# Swaps in a minibinder against phosphoglycerate mutase

The starting design is a 66-residue minibinder that lays two helices against 2,3-bisphosphoglycerate-dependent phosphoglycerate mutase from Bacteroidota. All structures and binding outcomes here are computed, and none has been tested by experiment.

Target: MKKYICFLIFLASITVFGQSKDEIRIIIVRHAEKMTDNPKEKDPELTTKGNERAVDLATRLHESGKIDVAYTTDYKRTRNTAQPTATSNKITLQIYDASKLQEFAKNVLTKDFNKTVLIVGHSNTVLETIEALGGKRPIDSIGDQEYDNAFLMLIKADGSIKTEVFKYGAPSSNTEGPQMMH

Starting design: STTDQARAAAGVNFDLMMRRLSLERQGLTGSDEYRAVRAAERQVRAARRRIARQLKRERLAREGGQ

This is the structural model for those sequences.
Amino acid sequence: MKKYICFLIFLASITVFGQSKDEIRIIIVRHAEKMTDNPKEKDPELTTKGNERAVDLATRLHESGKIDVAYTTDYKRTRNTAQPTATSNKITLQIYDASKLQEFAKNVLTKDFNKTVLIVGHSNTVLETIEALGGKRPIDSIGDQEYDNAFLMLIKADGSIKTEVFKYGAPSSNTEGPQMMH
Amino acid sequence: STTDQARAAAGVNFDLMMRRLSLERQGLTGSDEYRAVRAAERQVRAARRRIARQLKRERLAREGGQ
């Protein structure tokens, strides 16, 4: 009970004072839960839980302030994860190529100064994206059933970088396996 | 503008970081090039600190921090 109240108060304070000033604020997430019911489908949609997670993300980010730009890879699962946030902020999705993370990272670092940025990627690319942006991996890997991590990067004009990880939306702890690998 | 300077410095810093990491992967940390890259990284960090201070001064002036 108290942790939720303190968390909400903290977010409200960030919303008032957390506008990007002389920095880049970056939120990085893996795409939400995807359909697996058709093994021939190479680009599945989000599940009901996945769509709920995408809405939860938008709600959480709205409480934290304006999102100026949203980047996704070109898959339904990544685009659909970001879409509620993009709609809420009246922006369009920007597509990036996860095979060219160095080029992508340089573009973010140079073009998105003073902006708050959402990046949606994959379990095998989001930690590499943090490293390409100059950050330190906060965890070693993301499990196959792990959808509830959000990574915050603050990149200041002087080059200092802070990277943190926190949970959002419905817990993935209801899945089997190494829930404790965070 | 000072904002443009910040963007340019971030780009230079990125290129230096990429070159440093490439030299480290090649085992060339004892090379003259590696020492030069590290020296350039120090100079860019100093410049970025100066730019950051100027950005802050300009922001405070706009927000009535006189």

On binder helix 1, T3 and A6 rest against target F113, R7 against T110, and M18 against Q102. Binder F14 covers target Q102, K106 and L109, while D15 forms a salt bridge with K106.

On helix 2, binder R48 and A52 meet the target loop at A157 and D158, and L55 lies against target D22 and F113. Binder R59 and E63 form salt bridges with target D22 and K21, respectively. Each variant is compared with the working design, the best one so far.

## L55->I

Binder L55 sits against target D22 and F113. Predicted binding under L55->I is greatly impaired, and the variant has no reliable placement. Isoleucine branches next to the backbone, which may suit both the helix and this contact less well.

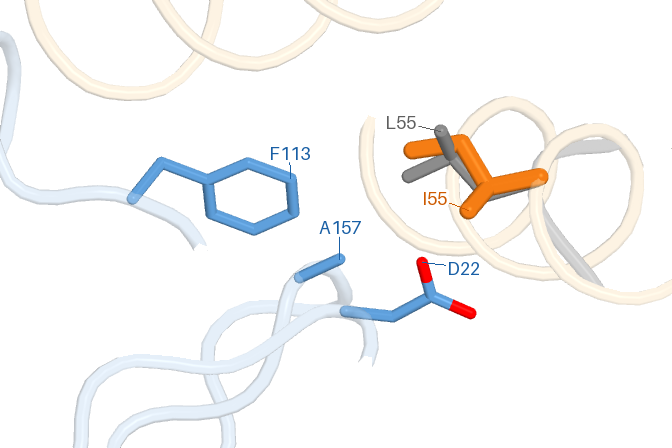
L55->I laid onto the earlier pose near target D22, F113 and A157, with the old side chain gray, the new one orange and target residues blue. The close-ups each come from a single predicted structure, whose polar contacts are dashed; the text goes by what most predictions agree on, which may be fewer bonds.

## K56->E

Binder K56, on helix 2, only grazes target D22. K56->E probably impairs binding severely. The model finds no convincing pose, perhaps because the new carboxylate repels D22.

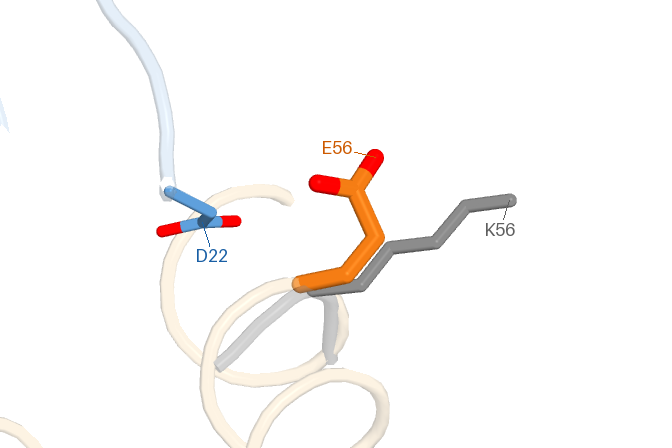
K56->E laid onto the earlier pose beside target D22.

## K56->A

This swap trims the same lysine near target D22 to a methyl group. The predicted consequence is much weaker binding, again with an uncertain pose. Repulsion cannot explain alanine, so losing the positive charge may matter in both variants.

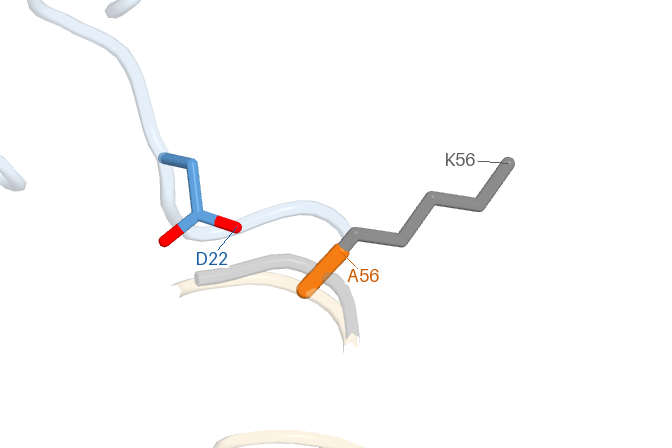
K56->A beside target D22.

## F14->W

Binder F14 lies across Q102, K106 and L109 of a target helix. Modelled binding under F14->W is sharply impaired. No dependable pose emerges, and the larger indole may not fit where the phenyl ring does.

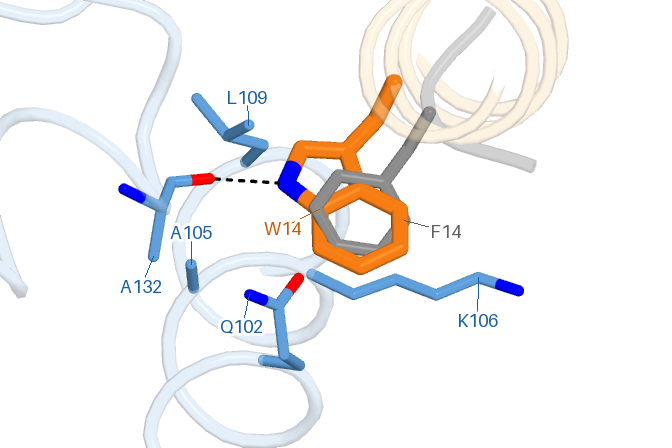
F14->W among target Q102, A105, K106, L109 and A132.

## A52->H

Binder A52 nestles against target A157 and D158. A52->H is expected to impair binding greatly. The variant cannot be placed with confidence, plausibly because the loop leaves too little room for a ring.

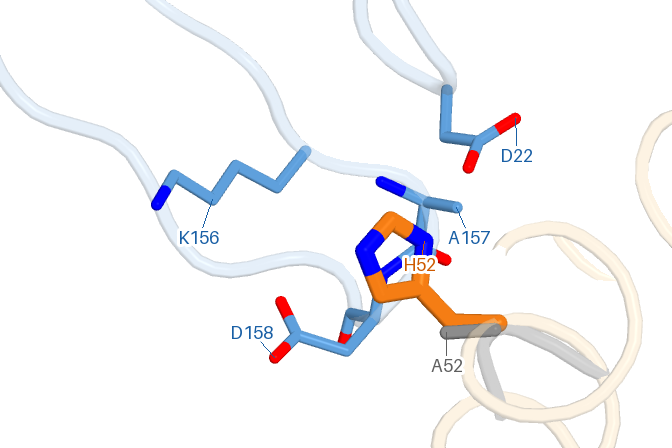
A52->H laid onto the earlier pose near target D22, K156, A157 and D158.

## R48->M

Binder R48 hydrogen-bonds to the backbone of target A157 and leans on D158. The computed consequence of R48->M is stronger binding, and this variant becomes the working design.

M48 gives up the hydrogen bond and lies along target D158 and G159, while binder R45 gains contact with G159. A flexible, uncharged chain may let this part of helix 2 settle more comfortably.

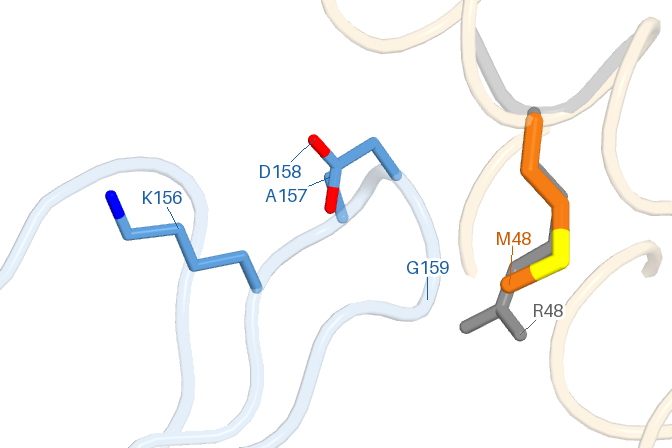
R48->M beside target K156, A157, D158 and G159.

## L55->N

This variant puts a polar amide where binder L55 meets target D22 and F113. Binding under L55->N is predicted to be far weaker, and the pose is unresolved. Together with the isoleucine result, this suggests that leucine's shape and nonpolar character both count.

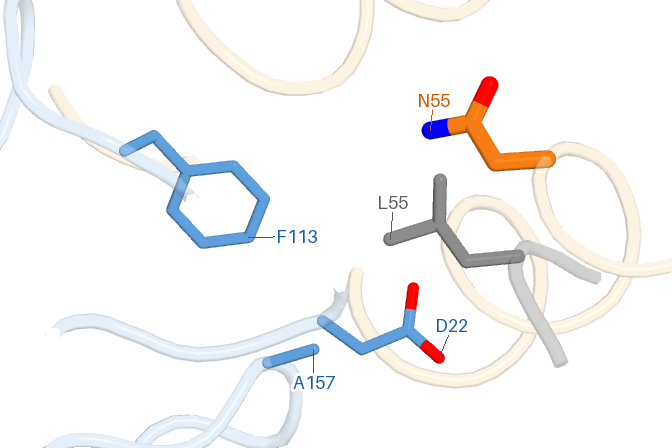
L55->N near target D22, F113 and A157.

## G11->Q

Binder G11, on helix 1, makes only faint contact with target K106 and T110. G11->Q probably impairs binding severely. No trustworthy pose is modelled, and a long side chain may simply crowd the target helix.

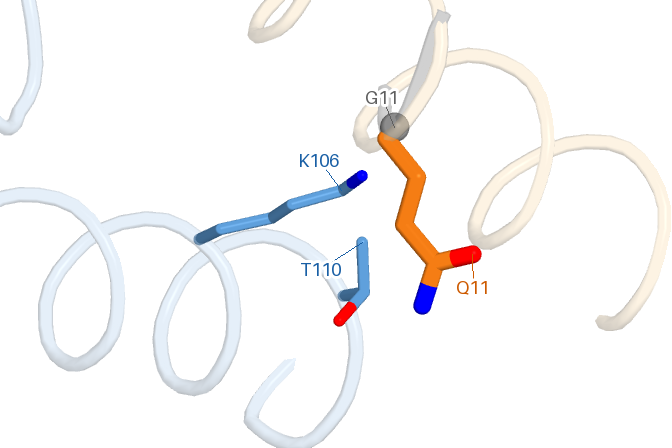
G11->Q laid onto the earlier pose beside target K106 and T110.

## M17->L

In the working design, M17 on helix 1 rests against target G134. The predicted consequence of M17->L is weaker binding. L17 only brushes G134, so the shorter, branched chain seems to lack the reach.

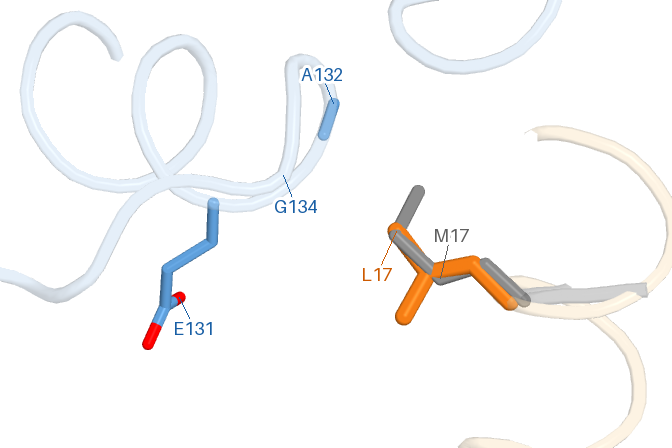
M17->L near target E131, A132 and G134.

## R59->E

Binder R59 lies along target K21 and pairs with D22. Computed binding under R59->E is greatly impaired, with no settled pose. Reversing the charge likely trades the salt bridge for repulsion.

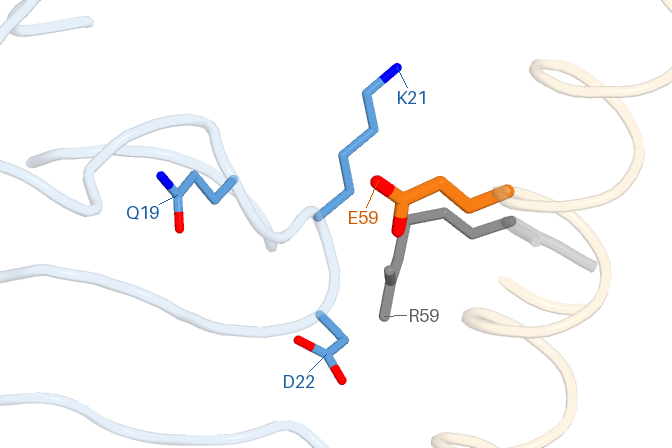
R59->E near target Q19, K21 and D22.

## R49->E

Binder R49, on helix 2, just reaches target D158. R49->E is expected to impair binding. E49 makes similarly marginal contact, so packing does not explain the loss, but an acid near D158 may be electrostatically unfavorable.

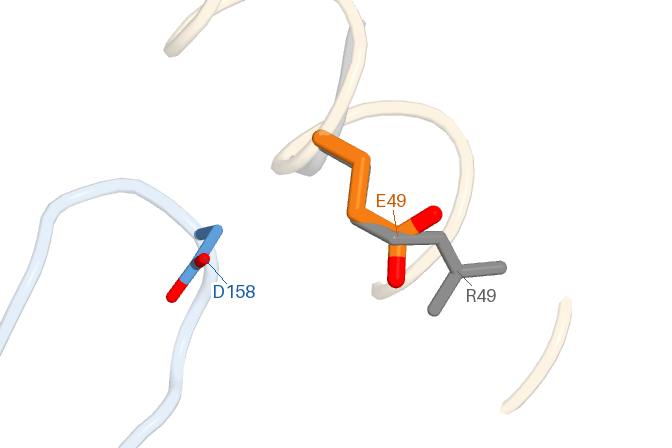
R49->E beside target D158.

## M48->L

Binder M48 runs along target D158 and G159. The modelled consequence of M48->L is much weaker binding, without a reliable pose. Being nonpolar appears insufficient here, and methionine's unbranched flexibility may be what fits.

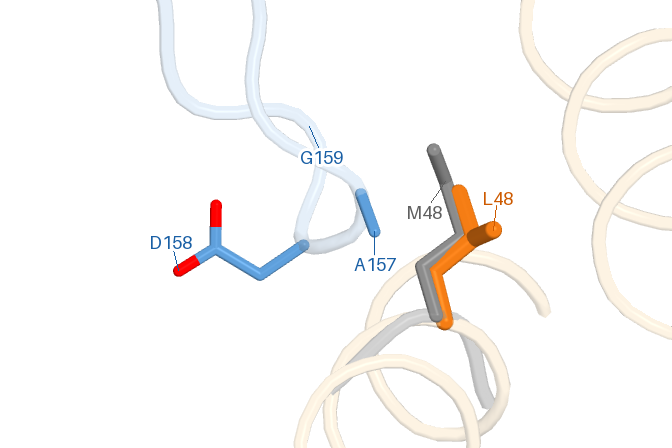
M48->L laid onto the earlier pose near target A157, D158 and G159.

## R59->T

This swap puts a short, neutral residue where binder R59 engages target K21 and D22. Predicted binding under R59->T is severely impaired, and the placement is uncertain. Like glutamate, threonine cannot form a salt bridge with D22, which may account for both losses.

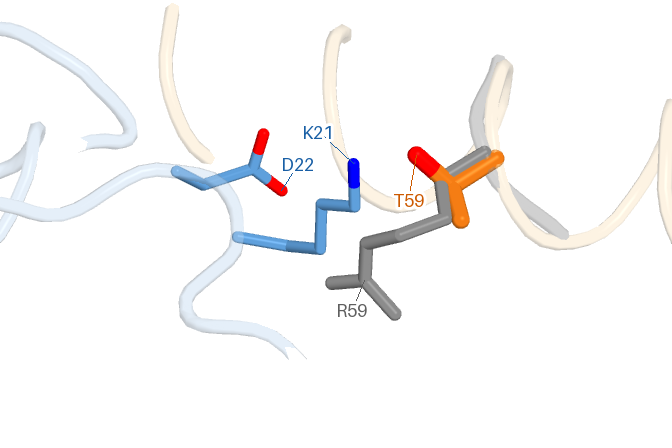
R59->T laid onto the earlier pose beside target K21 and D22.

## G11->L

Binder G11, at the edge of contact with target K106 and T110, now takes a nonpolar side chain. G11->L is predicted to impair binding greatly.

L11 does press against both residues, but binder R7 loses its contact with T110. As with glutamine, the added bulk may push helix 1 out of position, so a new contact is not necessarily a gain.

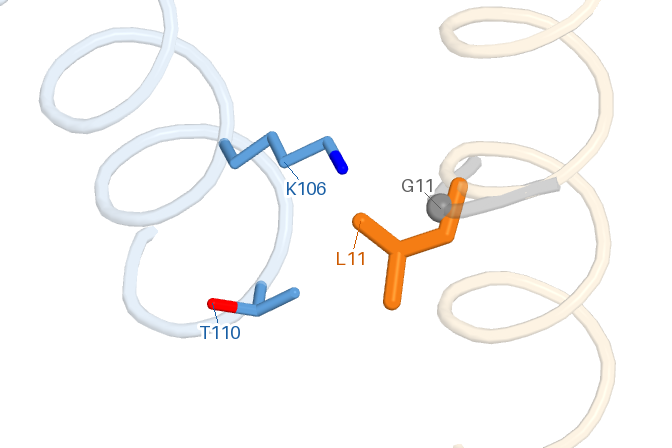
G11->L beside target K106 and T110.

## A52->G

This variant removes the methyl group that binder A52 sets against target A157 and D158. The expected consequence is weaker binding. G52 keeps only a trace of contact with A157. Alanine seems to fill a space too small for histidine, and glycine may also loosen the helix.

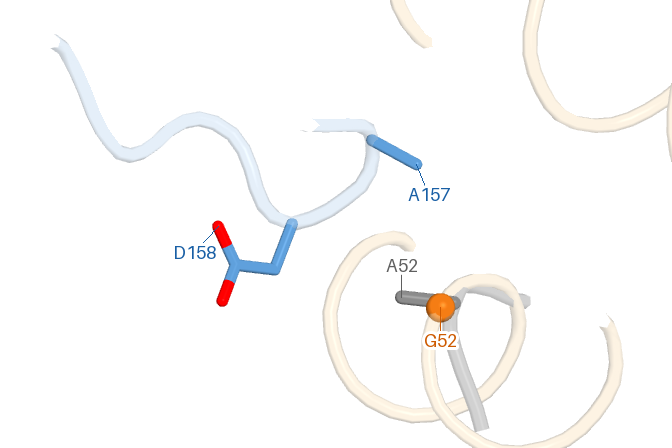
A52->G beside target A157 and D158.

## M17->R

Binder M17, in contact with target G134, becomes longer and positively charged. Predicted binding under M17->R is greatly improved, and the swap joins R48->M in the working design.

R17 hydrogen-bonds to the backbone of target E131 and A132, near the end of a helix. Carbonyls exposed at such ends are good partners for arginine, which likely explains the gain. Methionine and leucine side chains cannot donate these bonds.

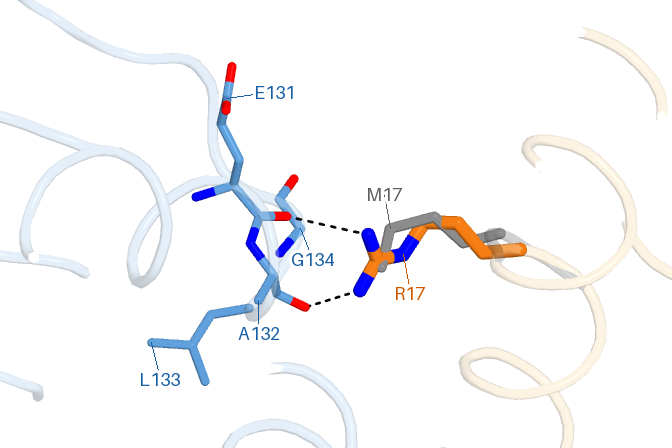
M17->R near target E131, A132, L133 and G134.

## M48->H

In the updated working design, binder M48 rests against target D158. M48->H probably impairs binding severely, and the model yields no credible pose. Like branched leucine, a rigid ring may follow the loop less well than methionine does.

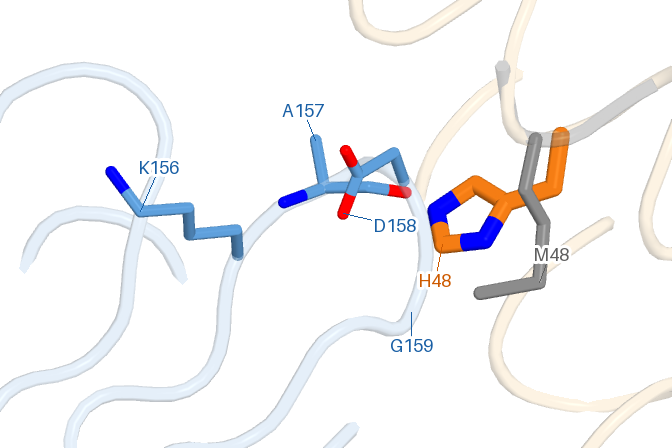
M48->H laid onto the earlier pose near target K156, A157, D158 and G159.

## R48->M + M17->R

The best design overall carries R48->M + M17->R. It is predicted to bind far better than the start, and its interface is modelled with confidence.

Final design: STTDQARAAAGVNFDLRMRRLSLERQGLTGSDEYRAVRAAERQVRAAMRRIARQLKRERLAREGGQ

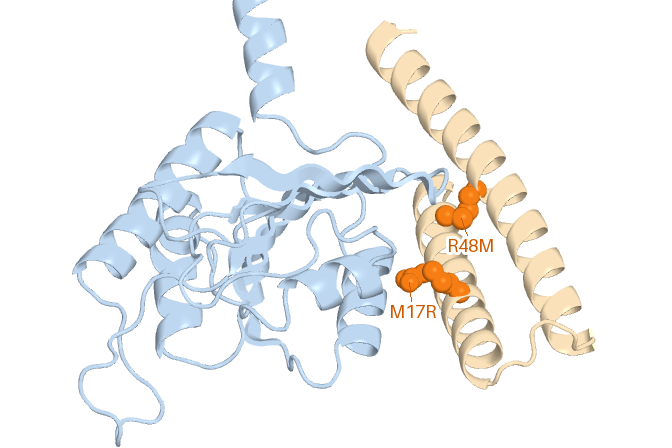
The whole final complex, with the target pale blue, the binder pale orange, and binder R17 and M48 as orange spheres.

## What this target wants from a binder

On helix 1, the predictions favor arginine at 17, reaching the backbone of target E131 and A132, and phenylalanine at 14, lying across target Q102, A105, K106 and L109. Glycine is preferred at 11. Binder T3, A6, R7, D15 and M18 also make contact in the final design, but no variant tests them.

On helix 2, they favor flexible methionine at 48 against target D158, small alanine at 52 against A157 and D158, and leucine at 55 against D22 and F113. Positive side chains are preferred at binder 49, near target D158, and at 56 and 59, near target D22. The salt bridge from binder E63 to target K21 persists, though its contribution is untested.

The predictions argue against added bulk at binder 11, 14 and 52, glycine at 52, leucine at 17 or 48, and histidine at 48. They also disfavor acids at 49, 56 and 59, and short neutral residues at 56 and 59. Position 55 tolerates neither polar asparagine nor isoleucine, despite the latter's close resemblance to leucine.